User: A phenylalanine sits in a loop just past a pair of glutamates in competence protein J (ComJ), the target for this 63-residue helical minibinder.

Target: MENSKNQMVDLLISHNQILVRSRAYSEKLSQWGKENIEQGAVIHKDYVIFDPLPEEAFGANVFLKLTDNFVMDENTQRCIVTPFYINNSNNVEVASAAEQFKINIKFDTSLYDLYYEICEDDEVFYKFTFVPAEIPTVAKYLMDDPWGGEKDKALKLGFL

Starting binder: SEELRRAIARLTSGFLARLRSRLRAIVEDSPDGEDAEERIAQAVRRMFRVFFEELAYIIERSQ

Structure prediction before any mutation:
Amino acid sequence: MENSKNQMVDLLISHNQILVRSRAYSEKLSQWGKENIEQGAVIHKDYVIFDPLPEEAFGANVFLKLTDNFVMDENTQRCIVTPFYINNSNNVEVASAAEQFKINIKFDTSLYDLYYEICEDDEVFYKFTFVPAEIPTVAKYLMDDPWGGEKDKALKLGFL
Amino acid sequence: SEELRRAIARLTSGFLARLRSRLRAIVEDSPDGEDAEERIAQAVRRMFRVFFEELAYIIERSQ
């Protein structure tokens, strides 16, 4: 069930990336440097790219949520928070190299804490949670993980 | 190559899992049989297209 604050998409994932963006595809913003690869993300103000589960093979359900309070899923294996800016609420997308979906959630403000979760129960699934923010958060891992993430360790912004 | 074989096996396994999941969701969400048939056909066509494009990509990278 979708409503004004929740949405689910079945996203095919190719070329080992999953994106949330408040603008159209940009080849320039989609570039990965060595340090981006090491940290598992490319973080621009309105264009963010994450590695999916390293053994990912094609796709998964992606859950999108707007809320005032982030609650980490019990099945989360990696969690990253980033600042995220929305310039035009009609242009927010979740995407992969294979496809994109408009995020139909109504975003009333321009700055959010964006929480990305890699989850696995019987199957892998991903969650993106948007929490309105007054100031940009420091991008960081929110838990230890087996891929080099360490709780509270900062991620670097931009192309690296 | 052994690496290529593993990549193809993982891609194929993931494809089948996603296909099964997506078709199940369509059936469960479509009480009208006619709408389900059309949605299934579209999903199958789309998913096979993406699968073969990704397969070609993996093969090209291995060379």
């Amino acid at each position: 069930m979708e409503n004004s604050k929740n949405q689910m998409v079945d996203l095919l994932i190719s070329h080992n990336q999953i994106l949330v963006r408040s603008r159209a595809y940009s080849e320039k913003l989609s570039q990965w440097g060595k340090e981006n690869i090491e940290q598992g993300a490319v973080i621009h103000k309105d264009y963010v790219i994450f590695d999916p589960l390293p053994e990912e093979a094609f796709g998964a359900n992606v859950f999108l949520k707007l809320t005032d309070n982030f609650v980490m899923d019990e099945n989360t294996q990696r969690c990253i928070v980033t600042p995220f800016y929305i310039n035009n609420s009609n242009n927010v997308e979740v995407a992969s190299a294979a496809e994109q979906f408009k995020i139909n959630i109504k975003f009333d403000t321009s700055l959010y804490d964006l929480y990305y979760e890699i989850c696995e129960d019987d199957e892998v699934f991903y969650k993106f949670t948007f929490v309105p923010a007054e100031i940009p958060t420091v991008a960081k891992y929110l838990m230890d993980d087996p891929w080099g993430g360490e709780k509270d360790k900062a991620l670097k912004l931009g192309f690296l | 190559s052994e690496e290529l074989r593993r990549a193809i096996a993982r891609l194929t396994s993931g494809f089948l899992a996603r296909l099964r999941s997506r078709l199940r969701a369509i059936v469960e969400d479509s009480p009208d049989g006619e709408d389900a048939e059309e949605r299934i056909a579209q999903a199958v066509r789309r998913m096979f297209r993406v699968f073969f494009e990704e397969l070609a990509y993996i093969i090209e990278r291995s060379q």

How should I read the changes to the binder?

Reply: Each candidate is compared with the parent, the best design so far. All structures and outcomes come from computer prediction, with nothing measured in an assay. The starting binder has no reliably modelled placement on ComJ.

User: Do Arg22→Lys, Arg46→Asp and Met47→Leu together sacrifice predicted binding strength?

Reply: Yes, strength is sacrificed. The first change is in helix 1 and the others in helix 2, where Asp46 reverses a charge. Neither design docks convincingly, so contacts cannot explain the drop. The starting binder remains the parent.

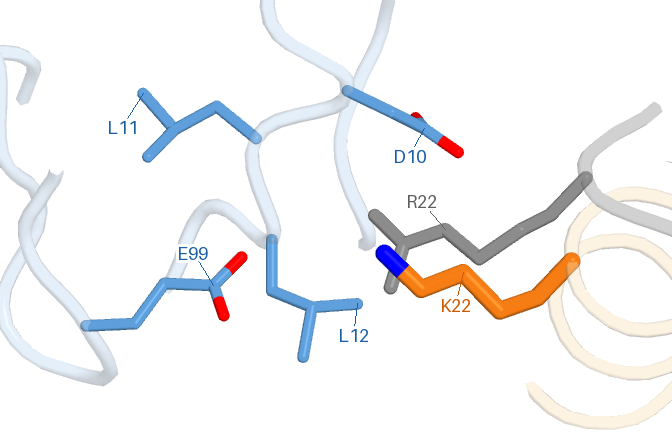
Arg22→Lys near target Asp10, Leu11, Leu12 and Glu99, with the old side chain gray, the new one orange and target residues blue. In every panel, a dashed line is a polar contact in that particular model; the discussion ignores those that don't recur across predictions.

User: What's the predicted outcome of Arg22→Lys with Val50→Ile and Phe51→His?

Reply: A reduction. Helix 2 gains a bulkier branched residue and a more polar ring, but the placement stays uncertain and the cause unknown. All three are dropped.

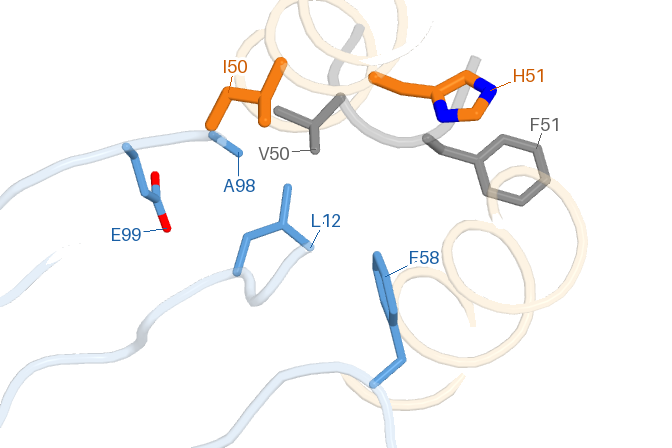
Val50→Ile and Phe51→His near target Leu12, Phe58, Ala98 and Glu99.

User: Is the modelled effect of Met47→Tyr on affinity enhancing, neutral or detrimental?

Reply: Strongly enhancing. The binder now has a defined position, with Tyr47 in helix 2 resting against target Leu12 and Phe58 and hydrogen bonding to target Asp10. Tyrosine probably suits this spot because its ring covers hydrophobic surface while its hydroxyl can reach a carboxylate, a combination methionine lacks. This candidate becomes the parent.

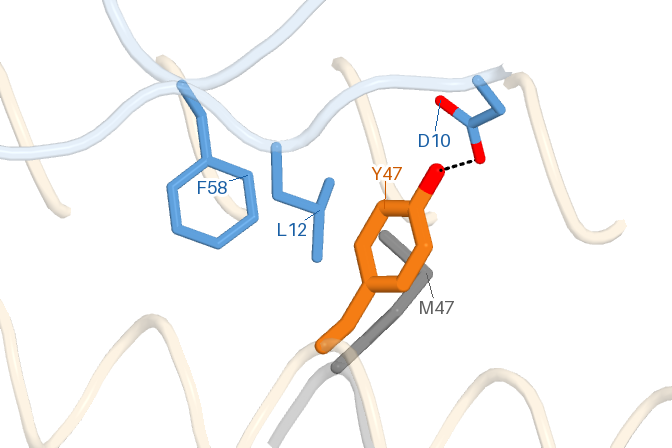
Met47→Tyr beside target Asp10, Leu12 and Phe58.

User: Is predicted binding diminished in the Glu37→Ala candidate?

Reply: No, it is about the same. Neither side chain at this helix 2 position keeps contact with ComJ, so the charge seems to matter little. The parent keeps Glu37.

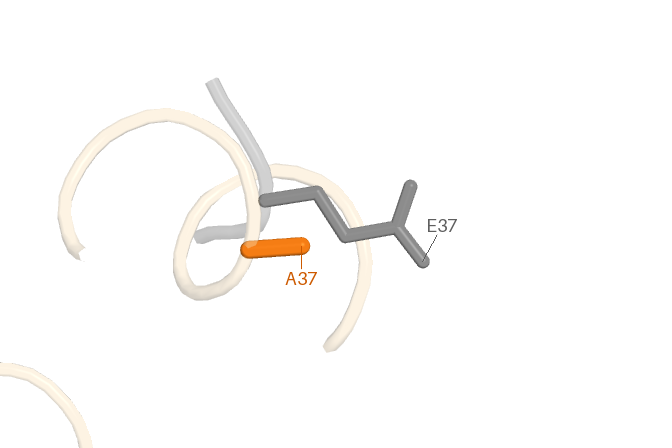
Glu37→Ala, with no target residue close enough to draw.

User: Do Gly14→Arg, Ala17→Lys and Glu54→Asn cost any predicted strength?

Reply: No, strength improves greatly. In helix 1, Gly14 only grazes target Phe58, whereas Arg14 lies against target Leu53 and hydrogen bonds to the backbone of Pro54 and Glu55. Ala17 has no lasting contact, but Lys17 bonds to the backbone of target Asp122 and leans on Glu123. In helix 2, Asn54 keeps Glu54's packing on target Ser14, gives up His15 and bonds to the backbone of Ile13 instead. Binder Ala7, Arg10 and Ile58 also settle against target Glu56.

Two added positive charges and one fewer negative plausibly suit this acidic surface, though no single change can be credited. All three enter the parent.

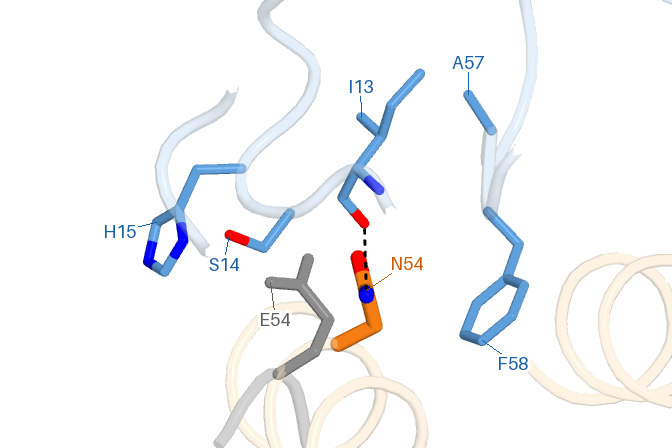
Glu54→Asn near target Ile13, Ser14, His15, Ala57 and Phe58.

User: What outcome is expected from Arg14→Gln, Phe51→Tyr and Glu53→Asp?

Reply: A large reduction. Gln14 bonds to the backbone of target Glu55, Ala57 and Phe58 and touches Glu56, but lacks arginine's charge and its contacts with Leu53 and Pro54. Phe51 packs against target Phe58, while Tyr51 hardly reaches it. Asp53 trades packing on target Ser14 for a hydrogen bond to His15. The new bonds apparently fail to make up for the losses, and the parent stands.

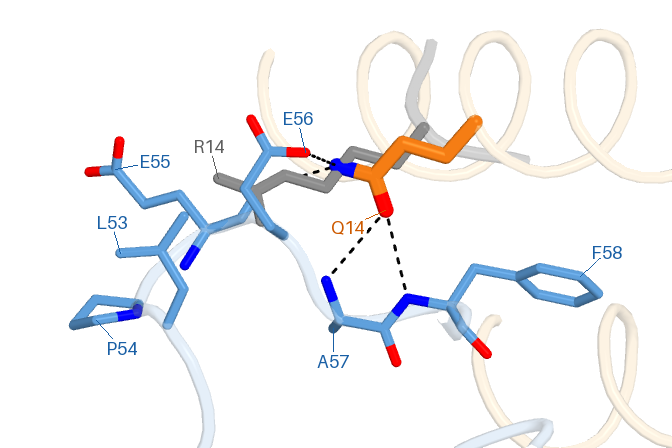
Arg14→Gln along the target loop from Leu53 to Phe58.

User: How would you classify the predicted effect of Arg14→Gln and Phe51→Tyr with Ser21→Leu?

Reply: Detrimental. Gln14 again bonds to the target loop's backbone without touching Leu53, and Tyr51 again only brushes target Phe58. Leucine cannot replace Ser21's hydrogen bond to target Glu123, and binder Lys17 loses its bond to target Asp122. The two recurring changes look suspect, but neither is tested alone. The parent is unchanged.

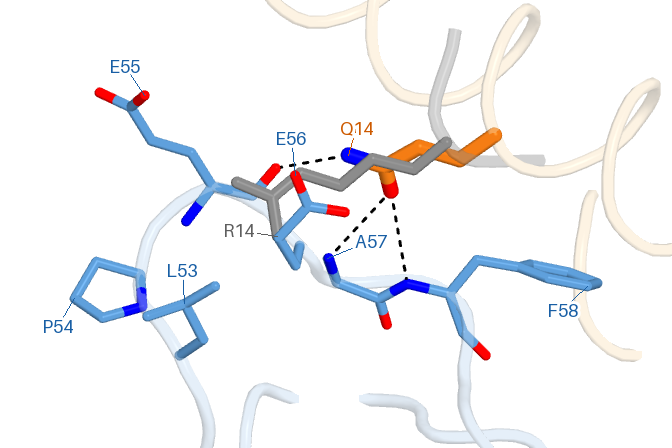
Arg14→Gln beside target Leu53, Pro54, Glu55 and Phe58.

User: Is modelled binding diminished with Ala7→Gly, Arg18→Glu and Asn54→Arg?

Reply: Yes, severely, and no dependable placement remains. In the parent, Arg18 in helix 1 forms salt bridges with target Asp10 and Glu123, lies across Phe58, Gly59 and Ala60, and hydrogen bonds to Asn61. Glutamate there would probably be repelled by both acids. Ala7's contact with target Glu56 and Asn54's bond to target Ile13 are also at stake, so blame may be shared. None is kept.

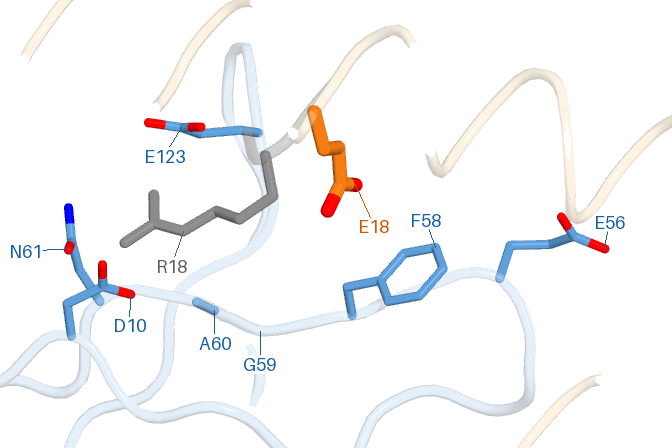
Arg18→Glu among target Asp10, Phe58, Gly59, Ala60, Asn61 and Glu123.

User: Is predicted strength sacrificed by Leu11→Val, Arg22→Lys and Tyr47→Leu?

Reply: Yes, a great deal. Lys22 preserves Arg22's salt bridge to target Asp10, but Leu47 loses tyrosine's hydrogen bond to that residue and scarcely meets target Leu12 and Phe58. Position 11 in helix 1 moves from target Phe58 to Glu55 and Ala57.

The binder appears to shift. Its Arg14, Asn54 and Ile58 find new partners in target Glu120, Ala57 and Glu55, while Ala7 and Arg10 leave target Glu56 and Lys17 leaves target Glu123. Poorer cover of target Phe58 is a plausible cause, and the parent stays.

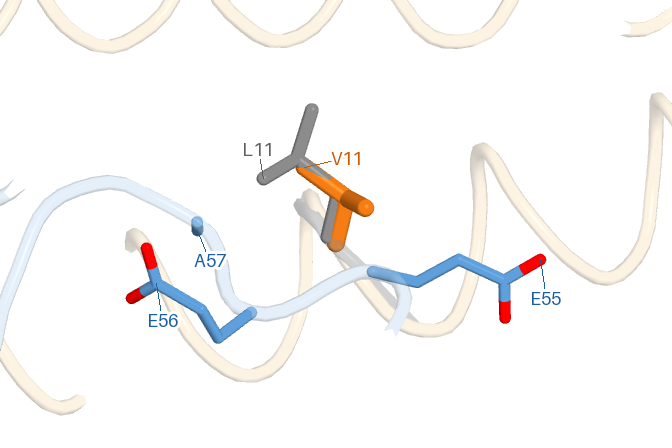
Leu11→Val near target Glu55, Glu56 and Ala57, with the old binder laid onto the new pose.

User: What's the computed outcome of Arg14→Val, Glu53→Asp and Ile58→Met?

Reply: A steep reduction. Val14 touches target Glu56, but its side chain cannot supply arginine's hydrogen bonds to the loop. In helix 2, Asp53 and Met58 fail to hold their predecessors' contacts with target Ser14 and Glu56. Binder Ala7 and Arg61 also release target Glu56, and Ser21 releases target Glu123. The hold on the acidic loop seems to loosen broadly, and the candidate is set aside.

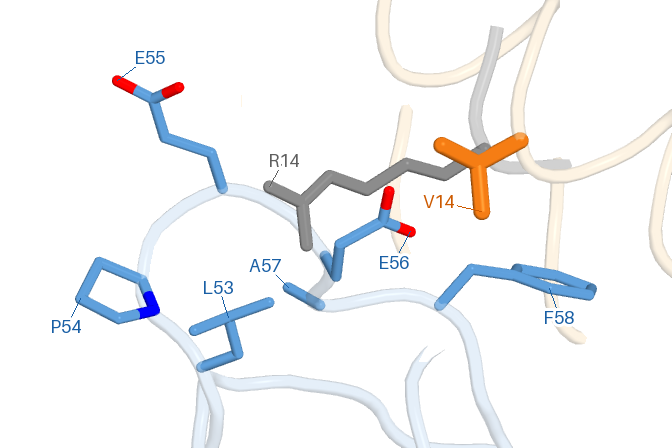
Arg14→Val facing target Leu53, Pro54, Glu55 and Glu56.

User: Is Phe15→Tyr predicted to be enhancing, neutral or detrimental?

Reply: Strongly detrimental. Either ring at this helix 1 position packs against target Phe58, but with tyrosine, binder Arg14 loses target Leu53 and binder Ile58 loses target Glu56. The extra hydroxyl has no apparent partner on the target and may disturb a snug fit, though the contacts only partly explain so large a drop. Phe15 stays.

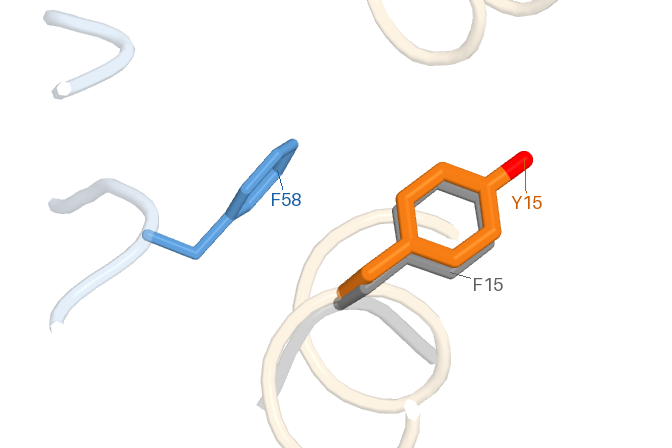
Phe15→Tyr beside target Phe58.

User: Do Ala7→Gly, Arg18→Ala and Ile58→Val diminish expected binding?

Reply: Yes, greatly, and the binder's position becomes uncertain. Ala18 cannot form arginine's salt bridges, while Gly7 and Val58 trim side chains that rest on target Glu56. Losing Arg18 may be harmful even without a charge reversal, but both candidates that replace it also carry Gly7, which could weaken the helix. The parent is retained.

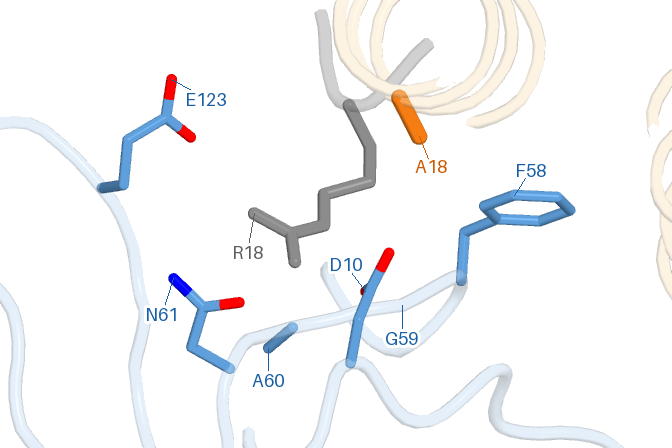
Arg18→Ala near target Asp10, Phe58, Asn61 and Glu123.

User: Does Ala9→Glu sacrifice modelled strength?

Reply: No, strength is essentially preserved. Neither residue at this helix 1 position engages ComJ consistently, which probably explains why an acid is tolerated. With no gain, the parent keeps Ala9.

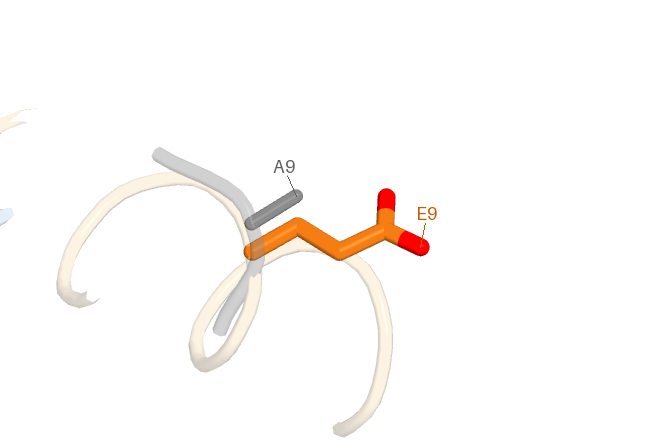
Ala9→Glu, with no target residue near enough to show.

User: What's the predicted result of Ala7→Ile, Leu11→His and Tyr47→Val?

Reply: A large reduction, with no trustworthy docked structure. Ile7 adds bulk where alanine meets target Glu56, His11 puts a polar ring where leucine meets target Phe58, and Val47 lacks the ring and hydroxyl that engage target Leu12, Phe58 and Asp10. Any of these could contribute, and none is carried forward.

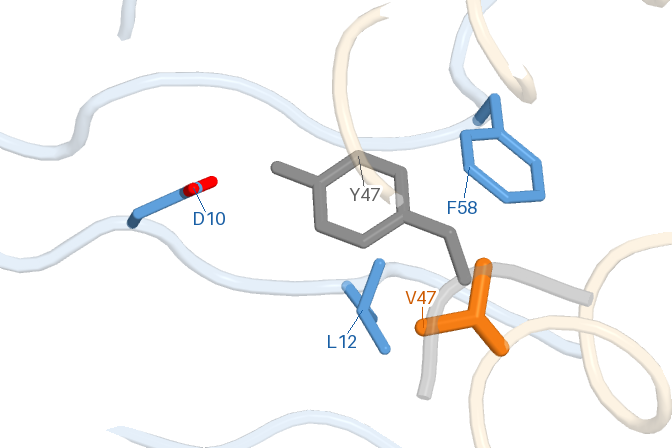
Tyr47→Val near target Asp10, Leu12 and Phe58.

User: How do Arg10→Gln, Ala25→Glu and Glu38→Arg classify for predicted affinity?

Reply: Enhancing. Gln10 still packs against target Glu56, although Arg10's packing and salt bridge with target Glu55 are gone. Farther along helix 1, Glu25 hydrogen bonds to target Asn61, where alanine has no stable contact. Position 38 in helix 2 stays out of the interface with either residue. The new bond may contribute, but the three effects cannot be separated. This candidate becomes the parent.

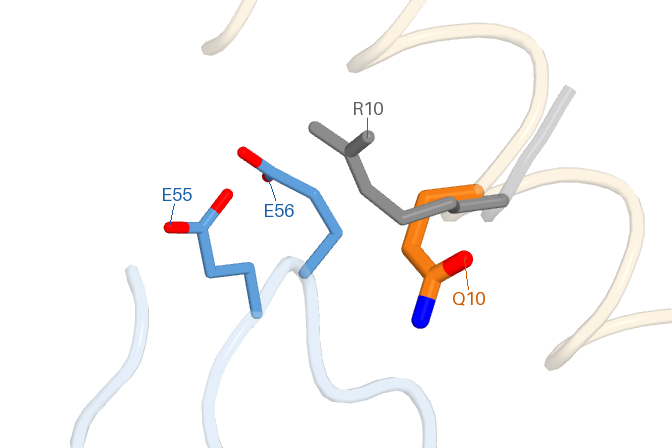
Arg10→Gln beside target Glu55 and Glu56.

User: Is predicted binding diminished by Leu11→Val, Arg22→Gln and Arg61→Leu?

Reply: Yes, sharply. The shorter Val11 only skims target Phe58, while neutral Gln22 and Leu61 give up salt bridges to target Asp10 and Glu56. Binder Arg14 also loses target Leu53 and Pro54, and Glu25 loses target Asn61. Thinner packing and lost charge pairing probably both matter, so the parent stands.

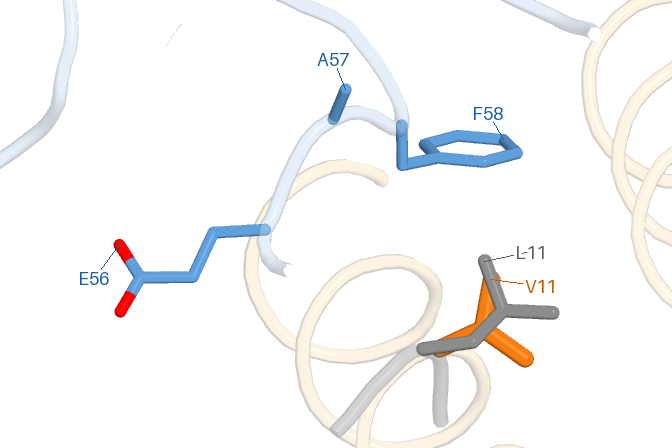
Leu11→Val near target Glu56, Ala57 and Phe58.

User: Which design comes out best, and what does this target want from a binder?

Reply: The best carries Met47→Tyr, Gly14→Arg, Ala17→Lys, Glu54→Asn, Arg10→Gln, Ala25→Glu and Glu38→Arg. It is predicted to bind far better than the start, with a confidently modelled interface.

Best design: SEELRRAIAQLTSRFLKRLRSRLREIVEDSPDGEDAERRIAQAVRRYFRVFFENLAYIIERSQ

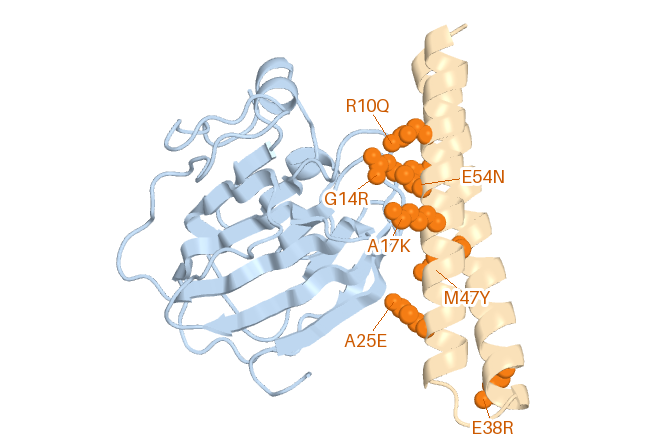
The whole complex, with the target pale blue, the binder pale orange and side chains that differ from the start as orange spheres.

The predictions favor hydrophobic cover for target Phe58, supplied by binder Leu11, Phe15, Tyr47, Val50 and Phe51. Tyr47, which also bonds to target Asp10, is the one gain traced to a single change.

Around that core, they favor long, positive side chains. Binder Arg18, Arg22 and Arg46 pair with target Asp10, Arg18 also with Glu123, and Arg46 also with Glu99. Binder Arg61 pairs with target Glu56, while Arg14 and Lys17 bond to target loop backbone. Polar Ser21, Glu25 and Asn54 add hydrogen bonds at the edges, and Ala7, Gln10 and Ile58 pack against target Glu56.

The predictions argue against tyrosine at binder position 15. Less certainly, since these changes come in groups, they argue against shortening Leu11, making Phe51 more polar, putting aliphatic residues at 47, or removing the positive charge at 14, 18, 22 or 61.